The target is a bacterial dihydroneopterin aldolase: MTMRGLSSGKGKDKISVSSLSLRMVIGIEEWERKDKQEILIDYEFECDCSKAGQTDDIKDAVDYKVVNKKVLELQKLTDIKTIERLACLITEVILEDQNILSTTVYVTKMGALRWSDSVTVQITRP

The starting nanobody, numbered sequentially along its chain: QVQLQESGGGLVQAGGSLRLSCAASGSISRLFWVGWYRQAPGKLRELVAAILQRGALIYADSVKGRFTISRDNAKNTVYLQMNSLKAEDTAVYYCNALYVTSDDSDDYWGQGTQVTVSS

Here is the predicted structure of the unmutated complex.
């Protein structure tokens, strides 16, 4: 049905993953190109949980373990400079699952600002 | 299981071009990641270029604008077009494929092909 998955003023089913820690080379400074930094990832994605909720069958659910492992594998990249680029890549990885309708990703870089603990980029796709 | 075989390496003069191929024994369209790494003597293996399952492209800064990764899913083959080659591109180039399951990540590696760029 063309209106299936649209919600007018109502909540949508979501799965959230918190505090995924990556250790990766990221940034533009010379020391950042040499040493890994901890980057924290929080993300959520919209999916239709109704079928798995009815059948209690794992085959009817999004395999969030696979999604999470794919996101973790991005820490192997060494030429990413910005948390914006990393966040965009994470959204692309999450949306590879055909059953994921949308995602919101938070990428946090500790110690990026002199007077603040961290900086976070938030990206939603689509 | 995926088996990977590289070809197309060799000796080339600086400023020249080479095209590397990586033939896979199985479908590459379902792999999370397929791409190329390289290792020069005395250095760690480094990513050169990768293509994700839905087509996102990743390039090392040192090769952006000069190298192009592509794939042909019908032939189960990944290509690396290397233009404007420099002496620092000299390395063994490895094809790599990554398949992700809920329990583990399975890396597949080719045997490597030597690329030598002479002045």
């Amino acid at each position: 049905m063309t209106m299936r998955g649209l919600s007018s003023g109502k909540g949508k089913d979501k799965i959230s993953v918190s505090s995924l820690s990556l250790r990766m080379v990221i940034g533009i400074e010379e020391w950042e190109r040499k040493d890994k930094q901890e980057i924290l990832i929080d993300y959520e994605f919209e999916c239709d949980c109704s079928k798995a909720g009815q059948t209690d069958d794992i085959k009817d659910a999004v395999d969030y373990k696979v999604v999470n492992k794919k996101v973790l594998e991005l820490q192997k990249l060494t030429d990413i400079k910005t948390i914006e680029r990393l966040a965009c890549l994470i959204t692309e990885v999450i949306l590879e699952d055909q059953n994921i309708l949308s995602t919101t990703v938070y990428v946090t870089k500790m110690g990026a600002l002199r007077w603040s603990d961290s900086v976070t980029v938030q990206i939603t796709r689509p | 299981q995926v088996q990977l075989q590289e070809s197309g390496g060799g000796l080339v003069q600086a400023g020249g071009s080479l095209r590397l191929s990586c033939a896979a024994s199985g479908s590459i369209s379902r792999l999370f990641w397929v791409g190329w790494y390289r290792q020069a003597p005395g250095k760690l293996r480094e990513l050169v270029a990768a293509i994700l399952q839905r087509g996102a492209l990743i390039y090392a800064d040192s090769v952006k604008g000069r190298f192009t990764i592509s794939r042909d899913n019908a032939k189960n083959t990944v290509y690396l077009q290397m233009n404007s080659l420099k002496a620092e591109d000299t390395a063994v180039y490895y094809c790599n494929a990554l398949y992700v399951t809920s329990d583990d990540s399975d890396d597949y590696w080719g045997q490597g092909t030597q690329v030598t760029v002479s002045s």

Every structure and change in binding described here is a computer prediction, with nothing measured at the bench.

## Step 1: CDR1 and CDR3

The nanobody takes F32L and W33E in CDR1, with D103Q and S105A in CDR3, and predicted affinity falls sharply. In the starting design, F32 rests against the target's K70, E73, V93 and E96, and W33 against its L77. The D103 backbone hydrogen-bonds to target K69, and S105 to target E73. The variant cannot be placed reliably. A charge beside a leucine and the loss of a bonding hydroxyl are both plausible costs, but the starting design stays the incumbent, our best so far.

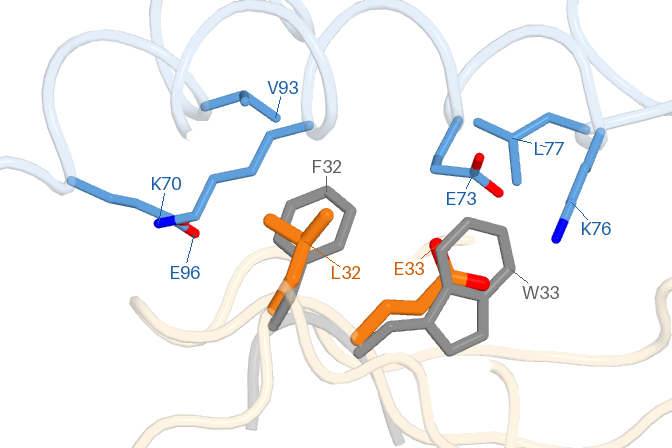
F32L and W33E near target K70, E73, L77 and V93, with old side chains gray, new ones orange and target residues blue. These views use one predicted model apiece and draw its polar contacts as dashes; the description keeps to bonds found in a majority of the models.

## Step 2: Positions 33 and 103

W33F with D103E is predicted to boost binding. The smaller ring at 33 leans on the target's K76 instead of L77, while E103 keeps the backbone hydrogen bond to target K69. In CDR2, R54 trades its hydrogen bond to the target's L95 backbone for a salt bridge with E92, though the binder's D107 loses its bridge to K76. Neither substitution can be credited alone, and both join the incumbent.

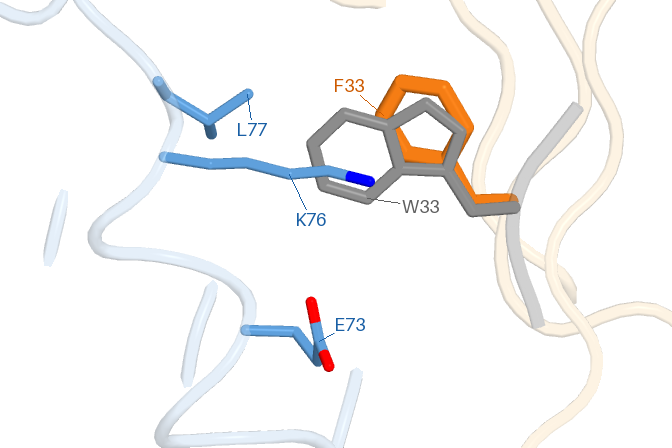
W33F beside target E73, K76 and L77.

## Step 3: Positions 54 and 57

Computed binding goes down steeply with R54N and L57F in CDR2. The long arginine lies along the target's helical E92, L95 and E96, pairing its charge with E92. Short, neutral asparagine reaches only E96. F57 just grazes target R85, where L57 makes a backbone hydrogen bond. These losses probably outweigh new framework contacts with the target's K76 and L77, and the pair is dropped.

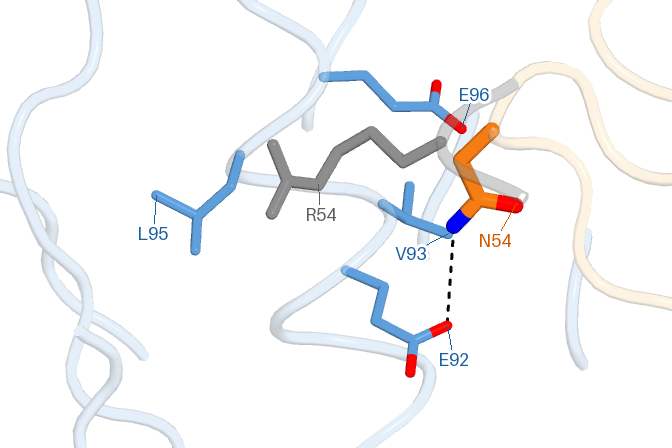
R54N near target E92, V93, L95 and E96.

## Step 4: Substitutions across the CDRs

Together, F32W, L52R, Y59F and L98Q are expected to reduce affinity greatly. In the incumbent, F32 and L98 both touch the target's E73, L52 sits lightly by its L89, V93 and E96, and Y59 skims D79. No dependable pose emerges for the variant. A bulkier ring at 32 or a charge near the hydrophobic L89 and V93 may fit poorly, but the effects cannot be separated.

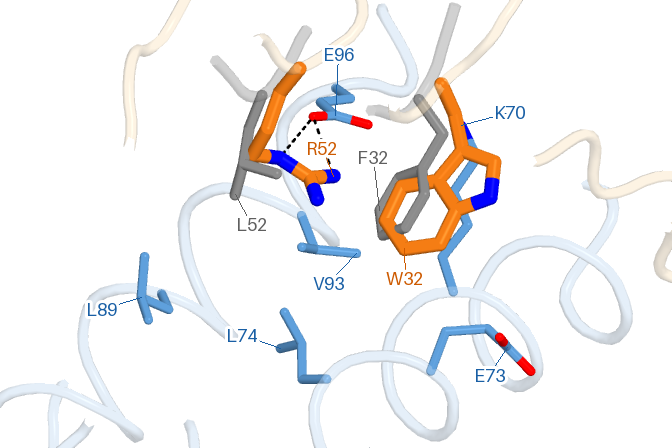
F32W and L52R among target K70, E73, L74, L89, V93 and E96.

## Step 5: CDR2 and CDR3

Next come L52Y, R54G, T101H and S102F, and predicted affinity falls a long way. Glycine removes the side chain that bridges to the target's E92. Rings replace L52, near target L89, and the small T101 and S102, near target K69. Lost charge pairing and crowding are reasonable suspects, though the new pose is too uncertain to check. The incumbent stands.

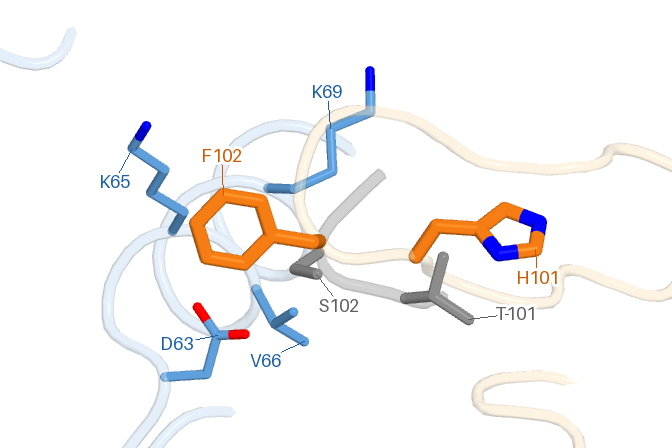
S102F and T101H by target D63, K65, V66 and K69.

## Step 6: Positions 52 and 57

L52V plus L57M is predicted to diminish binding. Valine, like leucine, only brushes the target around L89 and V93, and M57 lacks the backbone hydrogen bond to target R85. The binder's R54 also loses its hold on E92 and L95. Both substitutions preserve hydrophobicity, so shape may be what matters in this stretch of CDR2. Neither is kept.

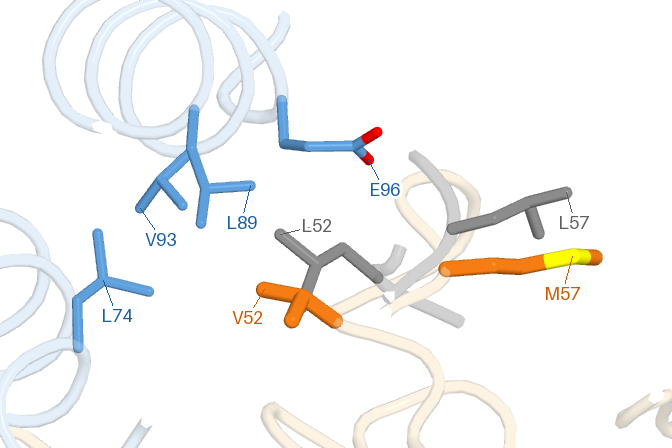
L52V and L57M with target L74, L89, V93 and E96.

## Step 7: Positions 32 and 53

With F32N and Q53K, computed binding goes down. N32 still touches the target's K70 and gains a hydrogen bond to E96, but gives up E73 and V93. K53 stays against target E96 without forming a salt bridge, and the backbone hydrogen bond made by Q53 disappears. A polar bond at 32 may be a poor exchange for nonpolar coverage, and the incumbent stays.

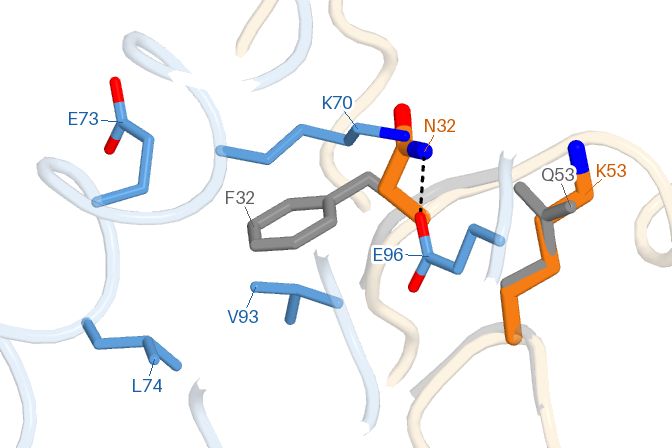
F32N and Q53K near target K70, E73, V93 and E96.

## Step 8: Tryptophans in CDR3

V100W and T101W are expected to reduce affinity by a wide margin. In the incumbent, V100 nestles against the target's helical K69 and K70, while T101 lightly meets V66 and K69. The variant finds no trustworthy placement, perhaps because adjacent indole rings need more room than this helix face offers. It is set aside.

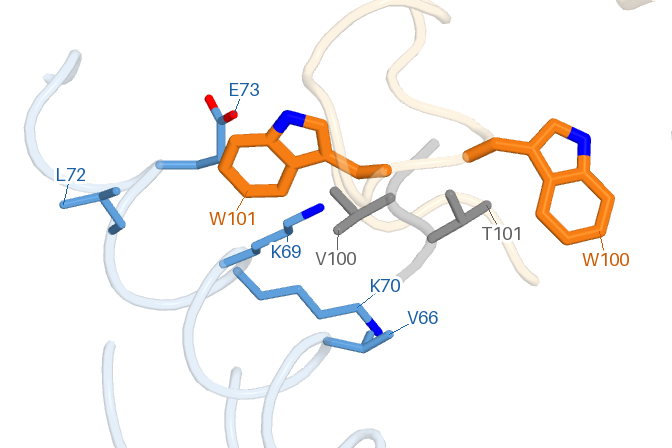
V100W and T101W, laid onto the earlier design's pose, near target V66, K69, K70 and E73.

## Step 9: Positions 104 and 106

The CDR3 aspartates change through D104G and D106Y, and predicted affinity rises. The contacts do not explain why. Position 104 only skims the target's K69 before and after, 106 has no lasting contact, and the binder's S102 and E103 lose their backbone hydrogen bonds to K69. Less negative charge or altered loop flexibility might help. Both substitutions enter the incumbent.

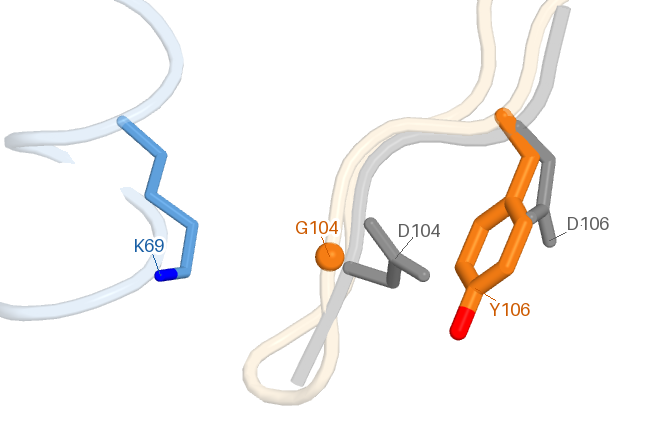
D104G and D106Y, with target K69.

## Step 10: CDR1 and CDR3 again

Combining F32E, F33Y, V100I and S102T is predicted to diminish binding. The nanobody shifts on the target: E32 forms a salt bridge with K70 and touches V66, while Y33 moves from K76 to K70 and E73. I100 retains only a faint touch on target V66, T102 has no stable contact, and S105 loses its hydrogen bond to E73. The new charge pair apparently cannot pay for the rearrangement, so nothing carries forward.

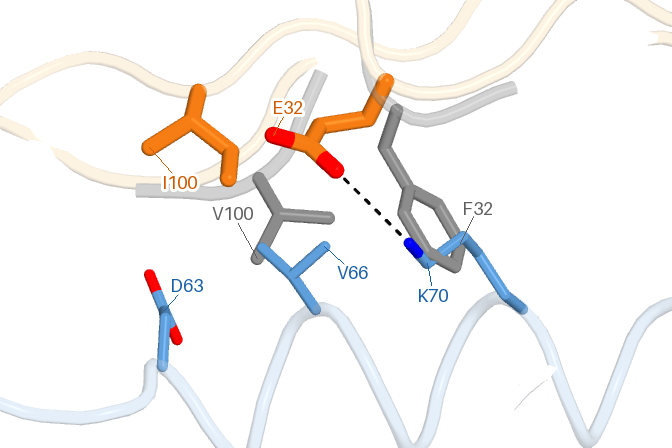
F32E and V100I near target D63, V66 and K70, with the old binder laid onto the new pose.

## Step 11: Positions 34 and 56

Computed binding goes down heavily with V34M in CDR1 and A56S in CDR2. Serine adds a hydrogen bond to the target's E92, which alanine merely brushes, while the binder's F33 loses contact with target K76. Residue 34 has no lasting target contact in either form. Methionine there could disturb CDR1 from within, but the contacts leave so large a drop unexplained. The incumbent is unchanged.

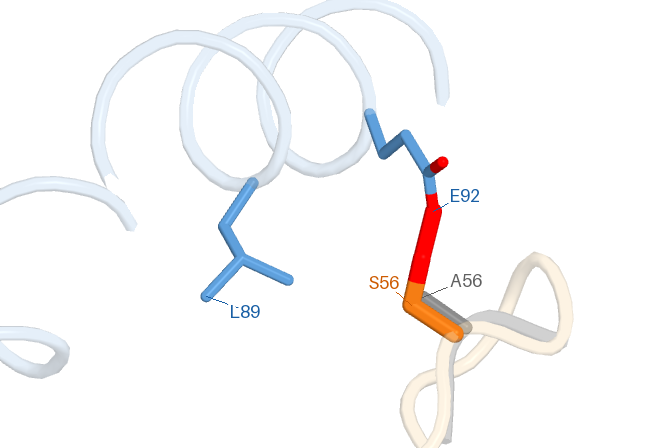
A56S beside target L89 and E92.

## Step 12: Positions 32 and 56

Pairing F32L with A56S is expected to reduce affinity substantially. The pose moves, leaving L32 just grazing the target's K70 and S56 without a stable partner. The binder's F33 comes off K76, and R54 loses its salt bridge to E92. In this sequence context, the pair seems to unsettle both CDR1 and CDR2, and the variant is discarded.

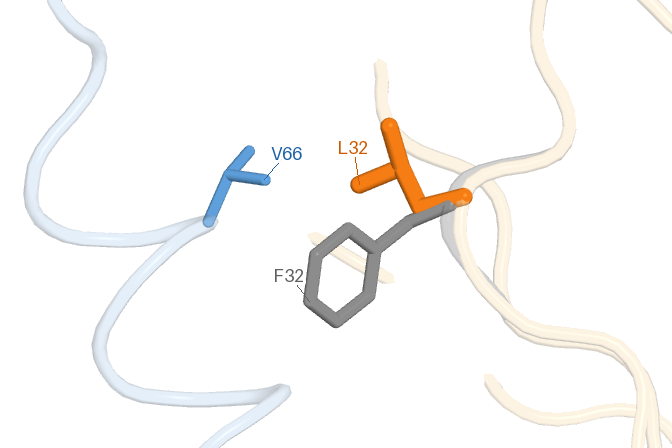
F32L near target V66, with the old binder laid onto the new pose.

## Step 13: Positions 56 and 100

After A56V and V100L, predicted affinity falls. Valine at 56 makes fuller contact with the target's E92, and L100 meets K69 and K70 just as V100 does. However, the binder's S105 loses its hydrogen bond to E73. The longer leucine may nudge CDR3, or a nonpolar group may suit the E92 carboxylate poorly. The incumbent holds.

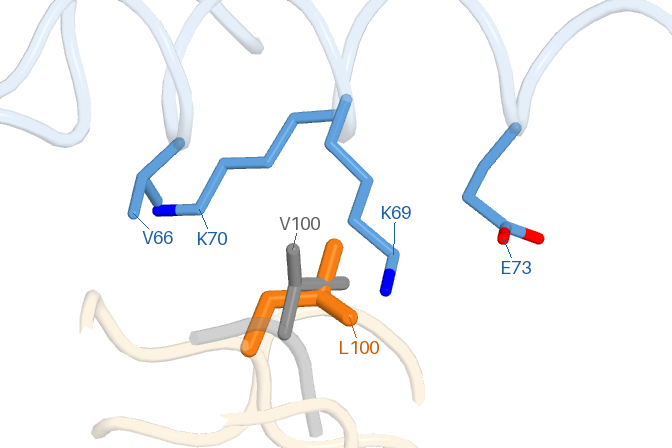
V100L with target V66, K69, K70 and E73.

## Step 14: Positions 33, 52, 57 and 102

The set F33W, L52A, L57A and S102D is predicted to diminish binding severely. W33 contacts the target's L74 and L77 instead of K76. A52 loses the light touch on L89 and V93, while A57 preserves the backbone hydrogen bond to R85, showing that this bond does not require leucine. D102 meets target K65 but also approaches the like-charged D63. Repulsion and lost nonpolar surface may both contribute, and the set is dropped.

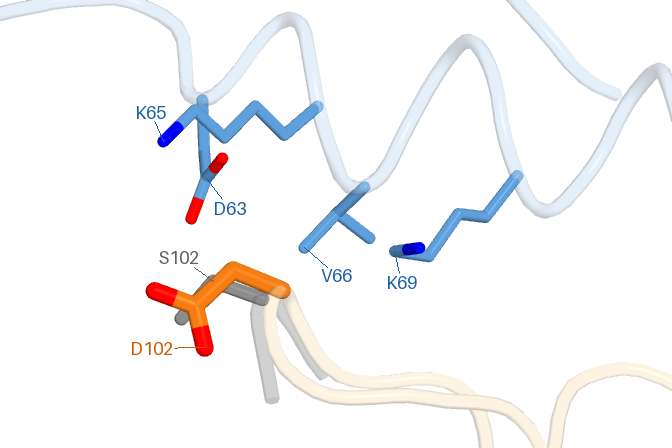
S102D among target D63, K65, V66 and K69.

## Step 15: Positions 32 and 102

F32T and S102M make computed binding go down. Threonine only skims the target's K70, V93 and E96, and methionine adds no firm contact near K69. The binder's F33 gains L77 and D107 regains its salt bridge with K76, yet the incumbent stays ahead. As with asparagine, a small polar residue at 32 seems to leave this patch poorly covered.

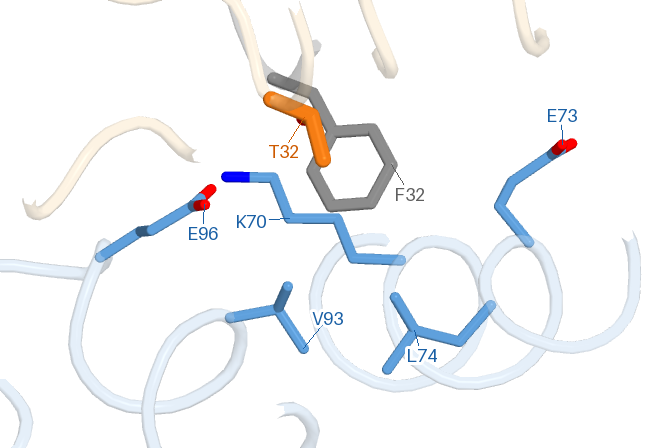
F32T near target K70, E73, L74, V93 and E96.

## Step 16: Positions 31, 32, 56 and 98

L31M, F32L, A56S and L98V together are expected to enhance affinity. Here L32 holds the same target residues as phenylalanine, K70, E73 and V93, and V98 stays against E73. S56 hydrogen-bonds to target E92 through both backbone and side chain, although R54 loses its salt bridge there. The binder's L52 settles onto L89 and E92, and F33 adds L77.

The only differences from step 12 are L31M and L98V, so one or both account for the reversal. Residue 31 has no lasting target contact, and the benefit may lie in how the loops sit. All four substitutions join the incumbent.

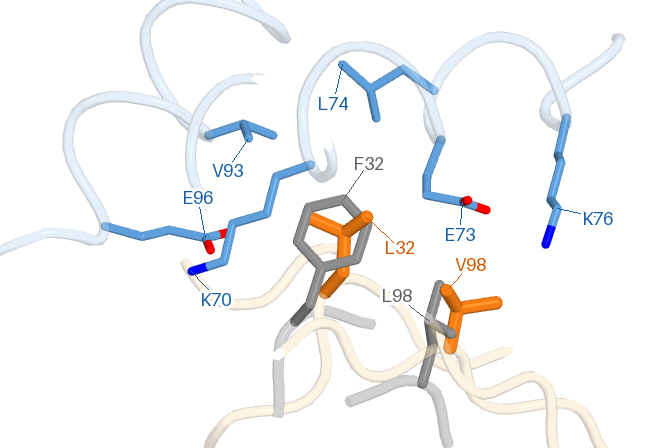
F32L and L98V near target K70, E73, K76 and V93.

## Step 17: Positions 33 and 98

Predicted affinity falls with F33L and V98K. Where the phenylalanine ring spans the target's K76 and L77, leucine only brushes L77. K98 makes little contact with target E73 and no salt bridge, despite the opposite charges. The binder's D107 also loses its bridge to K76. Looser packing is a likely cause, and the incumbent remains.

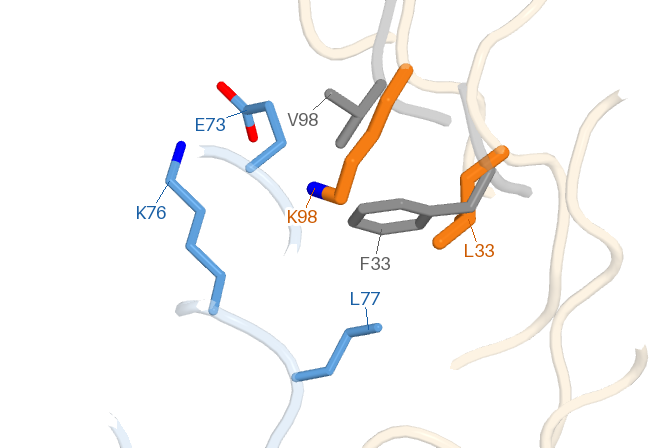
F33L and V98K by target E73, K76 and L77.

## Step 18: Positions 33, 52, 56 and 100

F33N, L52I, S56T and V100L are predicted to diminish binding drastically. Asparagine removes the ring covering the target's K76 and L77. Isoleucine and threonine add branching near E92, and leucine lengthens the side chain facing K69 and K70. With no reliable pose, the cause remains open, and the variant is not kept.

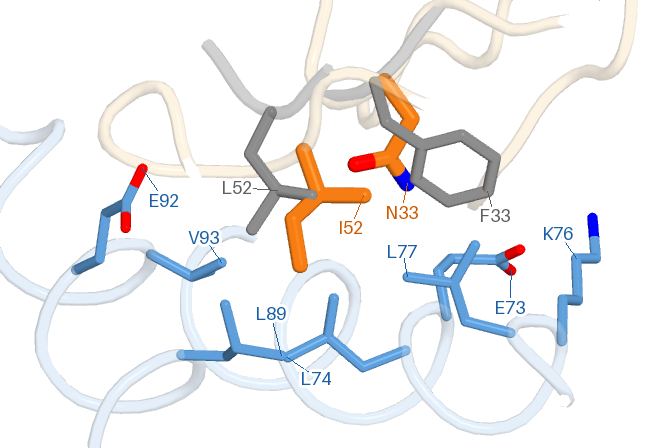
L52I and F33N, laid onto the earlier design's pose, near target K76, L77, L89 and E92.

## What the predictions favor

The best design comes from step 16 and carries L31M, F32L, W33F, A56S, L98V, D103E, D104G and D106Y. Its predicted affinity is far above the starting design's, and its interface is modelled with confidence.

Its sequence is: QVQLQESGGGLVQAGGSLRLSCAASGSISRMLFVGWYRQAPGKLRELVAAILQRGSLIYADSVKGRFTISRDNAKNTVYLQMNSLKAEDTAVYYCNAVYVTSEGSYDYWGQGTQVTVSS

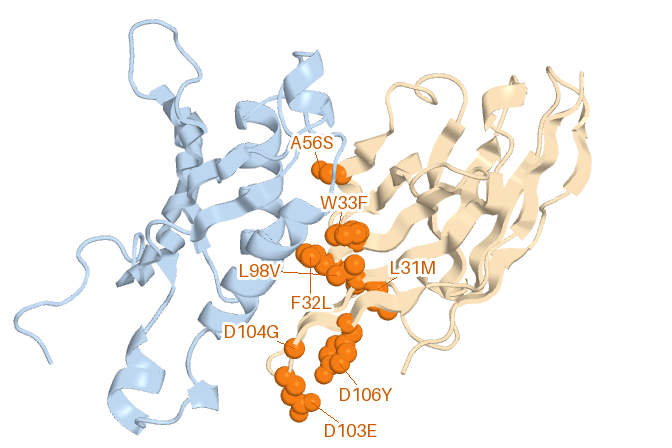
The final complex, with the target pale blue, the binder pale orange and side chains that differ from the start as orange spheres.

Against the target's K69, K70, E73 and V93, the predictions favor moderately sized hydrophobic side chains: leucine at binder position 32, or phenylalanine depending on context, and valines at 98 and 100. These probably suit the nonpolar stems of the target's charged residues. Phenylalanine at 33 covers target K76 and L77, with the binder's L47 and I58 also meeting L77.

Around target L89, E92, L95 and E96, they favor leucine at 52, glutamine at 53 and a long arginine at 54. Serine at 56 bonds to E92, but appears in an improved design only alongside the other step 16 substitutions. The binder's L57 backbone bonds to target R85 and S105 to E73, while salt bridges link its D61 to K81 and D107 to K76.

The predictions argue against polar or charged residues at 32, 33 and 98, extra bulk at 100 to 102, and replacing L52 or R54. Because substitutions always come in groups, these are patterns, and a side chain's value can depend on the rest of the binder.